Designing an antibody Fv against an IstB-like ATP-binding domain

How does an antibody grip a mostly helical surface where acidic and basic side chains lie close together and hydrophobic ones are scarce? Each polar group it covers gives up water and needs a suitable partner in exchange. That is the problem at this site on an IstB-like ATP-binding domain-containing protein from Bacillaceae. Every structure and outcome here is computed, and none is measured.

Target sequence: MKQVIDTYCESLKLSTIQSEWRTLTKEASKDNTPYHAFLEKLLEMENQARIERSRQTLLKLARLPFRKTLDTFMTLSIFF

Starting Fv: VH: QVQLQQSGAELARPGASVKLSCKASGYTFTKYDMNWVKQRTGQGLEWIGEINPKSGRAYYNEKFKGKATLTADKSSSTAYMQLSSLTSEDSAVYFCTRGHSSTSSDYDYLAYWGQGTLVTVSA VL: QAVVTQESALTTSPGETVTLTCRSSTGAVTEDQDPNWVQEKPDHLFTGLIGGTSNRIPGVPARFSGSLIGDKAALTITGAQTEDEAIYFCALDTDPDWVFGGGTKLTVL

Computed backbone of the complex, before any changes:
Amino acid sequence: MKQVIDTYCESLKLSTIQSEWRTLTKEASKDNTPYHAFLEKLLEMENQARIERSRQTLLKLARLPFRKTLDTFMTLSIFF
Amino acid sequence: QVQLQQSGAELARPGASVKLSCKASGYTFTKYDMNWVKQRTGQGLEWIGEINPKSGRAYYNEKFKGKATLTADKSSSTAYMQLSSLTSEDSAVYFCTRGHSSTSSDYDYLAYWGQGTLVTVSA
Amino acid sequence: QAVVTQESALTTSPGETVTLTCRSSTGAVTEDQDPNWVQEKPDHLFTGLIGGTSNRIPGVPARFSGSLIGDKAALTITGAQTEDEAIYFCALDTDPDWVFGGGTKLTVL
């Protein structure tokens, strides 16, 4: 039941949802959050975490010397 | 081996605040929720709340909202609980105990406990 | 809020089998409530025994087992020993809070 949620988060690479879903479920239950708002919150958190990871990667690339940035560009593209 | 080392006993006056600490070792601090539990002398256990140390998000038992504030310091692997506006009803032993994993499926939630911190509130 | 109820006290003898129970005021105890069992020994020494209904925590003696029996969670000590004299708490995750039972004082004569 609840352990299945963790298993799916692992297999789907939803690490932010996996970290937060228990606490957010408790908050939603206490606040009588509509189901769609709860789902939106989980998806938003995961999406924003992915955007921030991509942003941090681009910032690291911008700090590399010009020659290193060109040489490593294809390697970083594998991870997007 | 999981260890939770709590801060020493507190003696406080009514109306004061105290901040208790729980230093974790033997596991990755940010991968598990931390829980706090109250035990009054000769009484059962009351769950106060939990904190996710990675995000800092906390959830509280309604009975302890406004009384307890949970925080965590990732760099020192230490969880904190502040008790405010102390009364004699807050005199108890307080425990930290490791909760659910935030990175995997688990069954060892509430299995590892600190040694407890005695808080005494007297006029 | 849910109330979690345990026997207040039980007495057993070395070598006997004893079962402690844990019930919820809101209905049957299920695996979704993350039932677990914790032992308290003198000077506030708390250790987990069982989590996920029946999963023994590493290092816990094999004589401790957990199950669901009817509407309750159960902790069974098969072949009780004198060092098992302690207070045993169950805890349930009862939407939305963790709730502990009142504890069972086990005496081993």

Residues are numbered sequentially along each chain, not by an antibody numbering scheme. Heavy-chain and light-chain residues belong to the binder. Each candidate is made from, and compared with, the working design, meaning the best so far.

1. If we change light-chain glutamine 33 to asparagine and aspartate 34 to glutamate, do we lose affinity? Result: No, we are predicted to gain it. In CDR-L1, Asp34 forms a salt bridge with the target's Lys2. The longer Glu34 lies against that lysine and pairs with the target's Arg22 instead. Position 33 makes no lasting contact in either form, so the added reach at 34 is the likelier cause, though it is not tested alone. Both substitutions enter the working design.

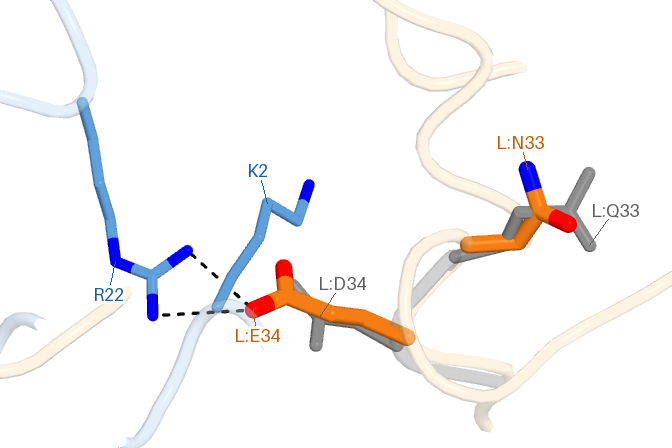
Light-chain aspartate 34 to glutamate and glutamine 33 to asparagine, with target Lys2 and Arg22; old side chains are gray, new ones orange and target residues blue. Only one of the repeated predictions is pictured each time, with dashes for its possible hydrogen bonds; the discussion ignores those that don't recur across predictions.

2. Does changing heavy-chain alanine 58 to leucine and light-chain aspartate 32 to histidine gain or lose affinity? Result: It loses predicted affinity. In CDR-L1, His32 meets the target's Met1 and keeps its own backbone hydrogen bond to Lys2, but gives up the aspartate's packing there and its bond to the lysine's backbone. Leu58 in CDR-H2, like the alanine, only grazes the target. The weaker hold on Lys2 may explain the loss, and neither substitution is kept.

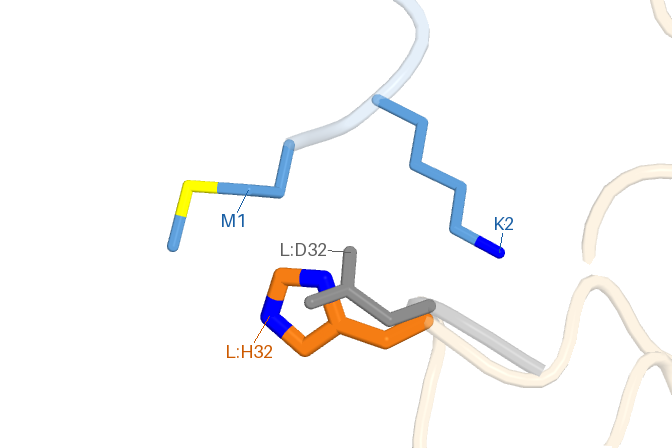
Light-chain aspartate 32 to histidine, with target Met1 and Lys2.

3. Should we worry about changing heavy-chain asparagine 52 to serine? Result: Yes, binding is predicted to worsen. The Asn52 amide in CDR-H2 hydrogen-bonds to the target's Ser19, including its backbone, and to Glu20. Serine seems too short for this and merely brushes Glu20. Other contacts go too, including the hydrogen bond from heavy-chain Glu50 to target Thr23, which suggests that the asparagine steadies its surroundings. Asn52 stays.

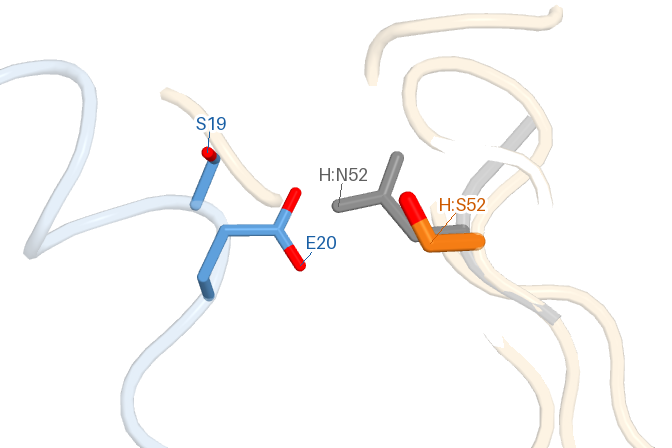
Heavy-chain asparagine 52 to serine, with target Ser19 and Glu20.

4. What is the binding outcome of changing heavy-chain serine 105 to proline? Result: No meaningful shift is predicted. The backbone of Ser105 in CDR-H3 hydrogen-bonds to the target's Glu10. Proline, which has no backbone NH to donate, loses this bond and rests against the target's Asp6. Light-chain Asp32 also loses its bond to the target's Lys2 backbone. The new packing may offset these losses, but without a gain the serine remains.

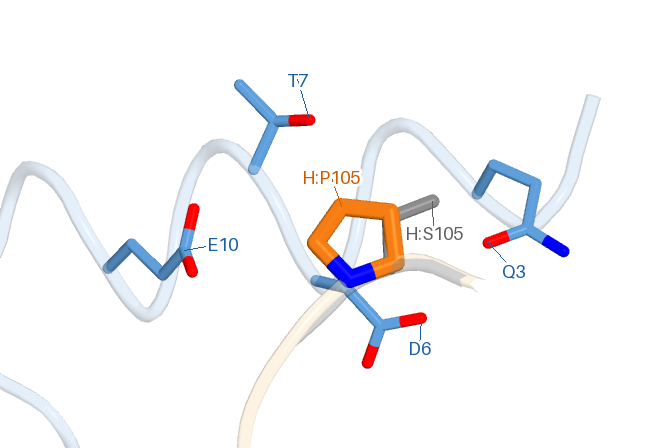
Heavy-chain serine 105 to proline, with target Gln3, Asp6, Thr7 and Glu10.

5. On changing heavy-chain serine 55 to histidine and histidine 100 to tyrosine, does the binder become less sticky? Result: Yes, far less sticky in the prediction. In the working design, Ser55 in CDR-H2 hydrogen-bonds to the target's Glu20, while His100 in CDR-H3 leans on Arg22 and hydrogen-bonds to it. The candidate cannot be placed reliably on the target, so its contacts are unknown. Either larger side chain might crowd the site, and both are dropped.

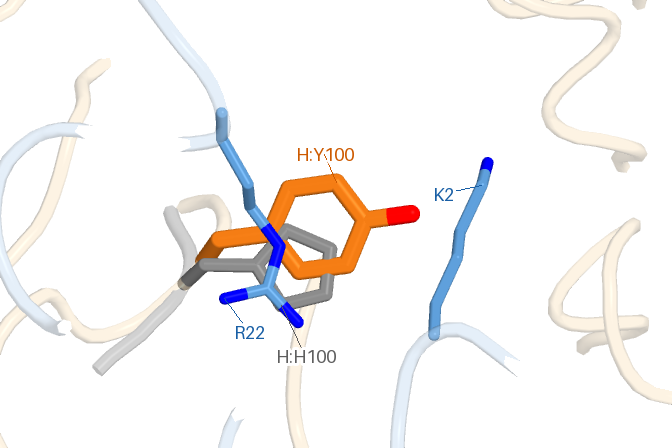
Heavy-chain histidine 100 to tyrosine, with target Lys2 and Arg22.

6. Does changing heavy-chain histidine 100 to phenylalanine and threonine 103 to isoleucine leave binding intact? Result: No, predicted binding is severely impaired. Again no trustworthy pose emerges. Phenylalanine cannot reproduce the histidine's hydrogen bond to the target's Arg22, and nearby Thr103 had been bonding through its backbone to the target's Gln18. Replacing His100 is common to this candidate and the previous one, which casts suspicion on it without isolating it. The working design is unchanged.

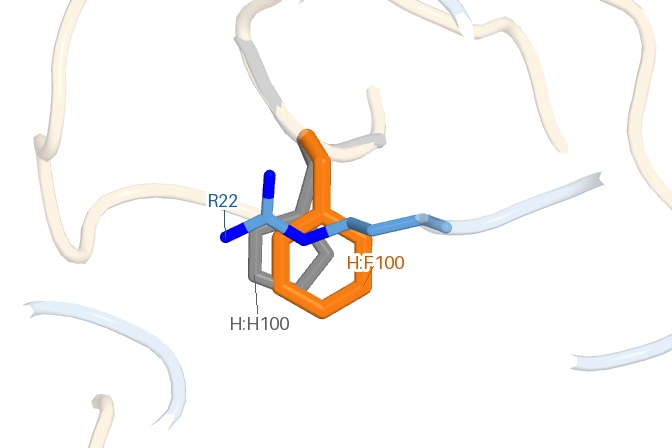
Heavy-chain histidine 100 to phenylalanine, with target Arg22.

7. If we change heavy-chain asparagine 52 to isoleucine, do we lose affinity? Result: Yes, predicted affinity falls. Isoleucine sits against the target's Glu20 and Thr23, but cannot make the amide's hydrogen bonds to Ser19 and Glu20. Since serine also fares worse, the position appears to need both reach and polarity. Asn52 is retained.

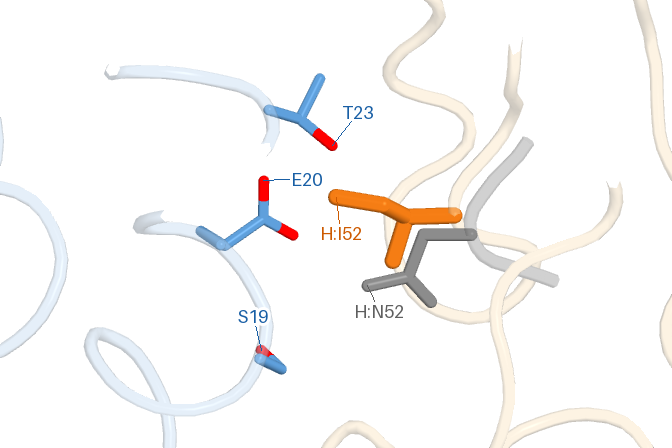
Heavy-chain asparagine 52 to isoleucine, with target Ser19, Glu20 and Thr23.

8. Does changing light-chain aspartate 93 to serine gain or lose affinity? Result: It is predicted to lose affinity. In the working design, Asp93 in CDR-L3 forms salt bridges with the target's Lys2 and Lys26. Serine offers only a hydrogen bond to Lys2. Light-chain Glu34 picks up a salt bridge to that lysine, but light-chain Asp32 stops packing against it. A negative charge between the lysines seems hard to replace, so Asp93 stays.

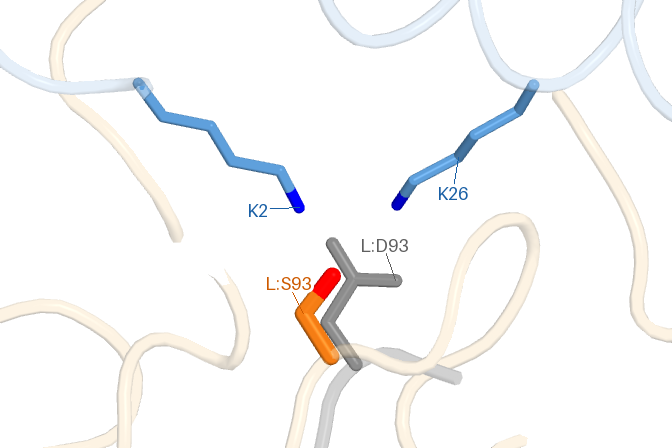
Light-chain aspartate 93 to serine, with target Lys2 and Lys26.

9. Should we worry about changing heavy-chain alanine 58 to threonine and light-chain aspartate 95 to glutamate? Result: No, the pair is expected to enhance binding. Asp95 in CDR-L3 only skims the target's Ser29, whereas glutamate, one methylene longer, reaches Lys2 and forms a salt bridge. Thr58 has just glancing contact with the target's Thr23 and Glu27. The new charge pair is the more plausible cause, although the effects are not separated. Both substitutions are carried forward.

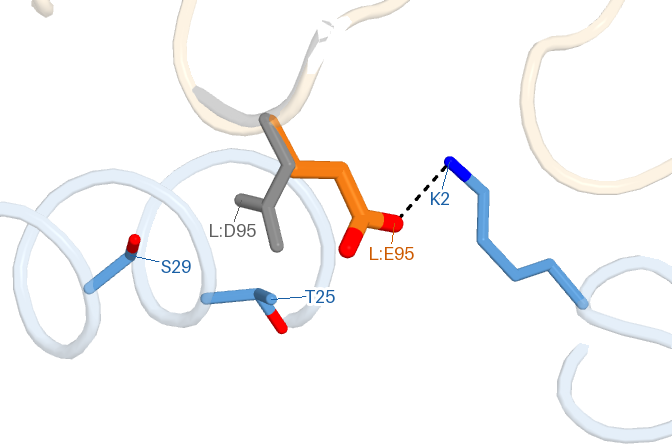
Light-chain aspartate 95 to glutamate, with target Lys2, Thr25 and Ser29.

10. What is the binding outcome of changing heavy-chain aspartate 33 to tyrosine? Result: A predicted improvement. Asp33 in CDR-H1 hardly reaches the target's Thr23. Tyrosine hydrogen-bonds to Thr23 and to the backbone of the target's Ser19. Its ring probably spans a gap and delivers the hydroxyl to these partners, while removing a charge that had no partner on the target. Tyr33 joins the working design.

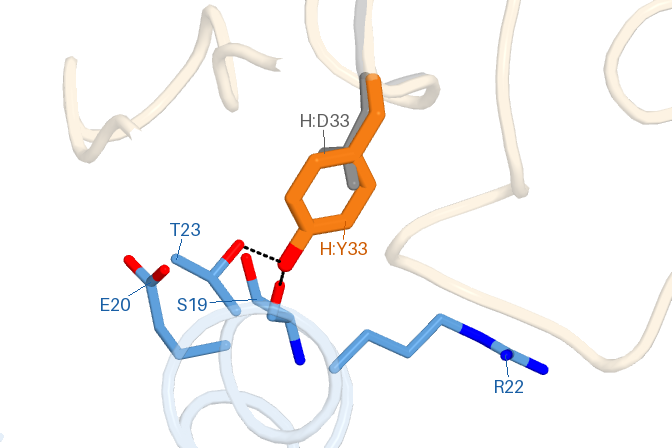
Heavy-chain aspartate 33 to tyrosine, with target Ser19, Glu20, Arg22 and Thr23.

11. On changing heavy-chain asparagine 52 to proline and serine 55 to threonine, does the binder become less sticky? Result: Yes, it is modelled as much less sticky. Thr55 preserves the serine's hydrogen bond to the target's Glu20 and adds packing. Pro52 touches the target's Thr23 but forfeits the bonds to Ser19 and Glu20, and may also distort CDR-H2. New contacts elsewhere, including heavy-chain Tyr33 against target Arg22, do not compensate. The earlier results at 52 make proline the main suspect, and neither substitution is kept.

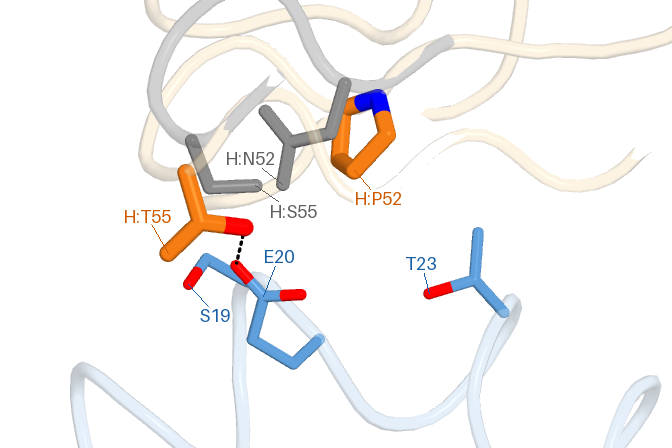
Heavy-chain asparagine 52 to proline and serine 55 to threonine, with target Ser19, Glu20 and Thr23.

12. Does changing heavy-chain serine 102 to histidine and serine 104 to lysine leave binding intact? Result: No, it impairs predicted binding. Ser102 in CDR-H3 nestles against the target's Ser19, and their backbones are hydrogen-bonded. His102 still touches and bonds to Ser19, but the backbone pairing is gone, perhaps because the larger side chain displaces the loop. Lys104, like the serine, stays on the fringe and forms no salt bridge with the target's Asp6 or Glu10. Both serines remain.

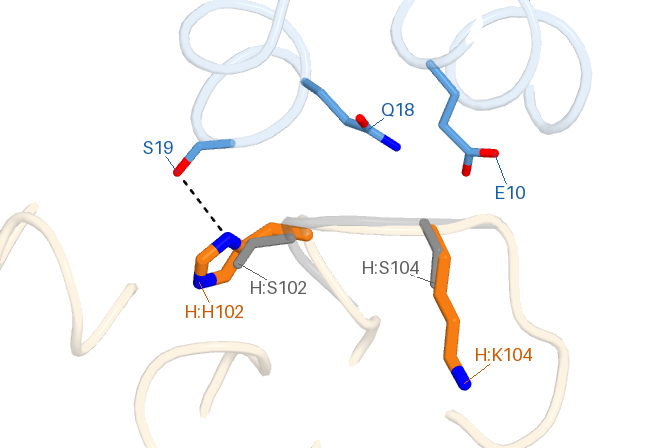
Heavy-chain serine 102 to histidine and serine 104 to lysine, with target Glu10, Gln18 and Ser19.

13. If we change heavy-chain tyrosine 59 to valine and threonine 103 to valine, do we lose affinity? Result: No, predicted affinity is about the same. Tyr59 in CDR-H2 lies across the target's Lys26, Glu27 and Lys30, and valine keeps the lysine contacts while exchanging Glu27 for Thr23. Heavy-chain Glu62 loses its salt bridge to Lys30, which instead meets the heavy-chain Tyr60 backbone and light-chain Pro96. Position 103 is by now marginal with either side chain. The trades appear to cancel, and the working design stands.

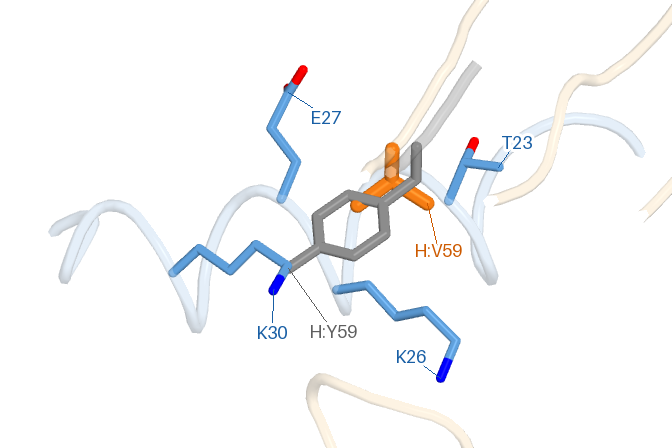
Heavy-chain tyrosine 59 to valine, with target Thr23, Lys26, Glu27 and Lys30.

14. Does changing heavy-chain serine 104 to arginine and light-chain glutamate 31 to aspartate gain or lose affinity? Result: Neither; computed affinity is roughly conserved. Arg104 only brushes the target's Asp6 and Gln18, without forming a salt bridge. In CDR-L1, the shorter Asp31 loses the glutamate's contact with the target's Met1. Both positions seem peripheral, and neither substitution is adopted. Tolerance of a long cation at 104 also hints that His102 caused the loss in candidate 12.

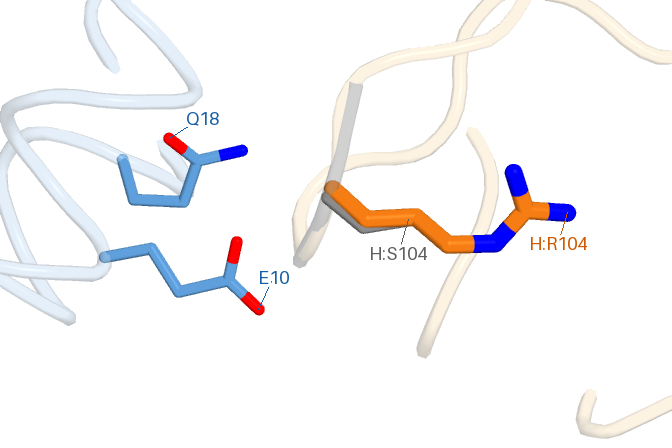
Heavy-chain serine 104 to arginine, with target Glu10 and Gln18.

15. Should we worry about changing heavy-chain arginine 57 to threonine and serine 104 to aspartate? Result: Yes, binding is predicted to worsen. Arg57 in CDR-H2 forms a salt bridge with the target's Glu20 and lies along Thr23 and Leu24, though close to the like-charged Lys41. Threonine keeps the Thr23 contact, but loses Leu24 and offers Glu20 only a hydrogen bond. Asp104 meanwhile puts a negative charge near the target's Glu10. Either change could be responsible, and both are dropped.

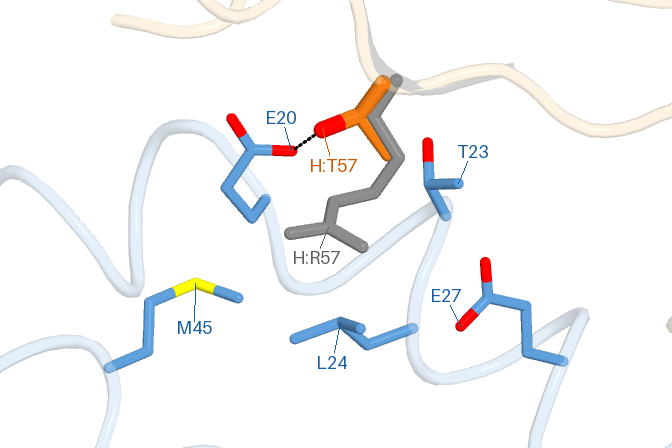
Heavy-chain arginine 57 to threonine, with target Glu20, Thr23, Leu24, Glu27 and Met45.

The best design overall is candidate 10, which carries heavy-chain Tyr33 and Thr58 and light-chain Asn33, Glu34 and Glu95. It is predicted to bind far better than the starting Fv, and its interface is modelled with confidence.

Final Fv: VH: QVQLQQSGAELARPGASVKLSCKASGYTFTKYYMNWVKQRTGQGLEWIGEINPKSGRTYYNEKFKGKATLTADKSSSTAYMQLSSLTSEDSAVYFCTRGHSSTSSDYDYLAYWGQGTLVTVSA VL: QAVVTQESALTTSPGETVTLTCRSSTGAVTEDNEPNWVQEKPDHLFTGLIGGTSNRIPGVPARFSGSLIGDKAALTITGAQTEDEAIYFCALDTEPDWVFGGGTKLTVL

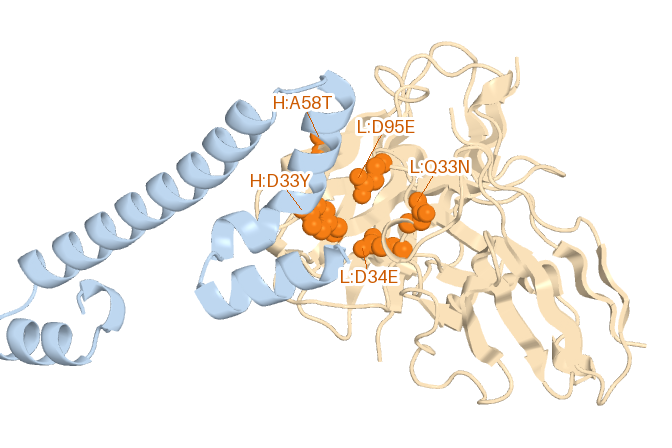
The whole final complex, with the target pale blue, the binder pale orange and side chains that differ from the start as orange spheres.

What, then, does this target want from a binder? Around its Lys2, Arg22 and Lys26, the predictions favor light-chain acids with enough reach: aspartate at 93 and, judging from paired substitutions, glutamate at 34 and 95, with Asp32 left in place. Around its Ser19, Glu20 and Thr23, they favor well-placed hydrogen bonds from heavy-chain Tyr33 and Asn52, with Glu50 and Ser55 also bonding there. Less directly, they support keeping heavy-chain Arg57 opposite target Glu20, His100 against Arg22 and a small Ser102 beside Ser19.

Heavy-chain 59, 103 and 105 and light-chain 31 appear to tolerate the modest changes tried, and heavy-chain 104 accepts arginine without evident benefit. The predictions disfavor replacing heavy-chain Asn52 with a shorter or nonpolar residue and removing the charge at light-chain 93. More tentatively, they argue against larger rings at heavy-chain 100 and an acid at heavy-chain 104, near the target's Glu10.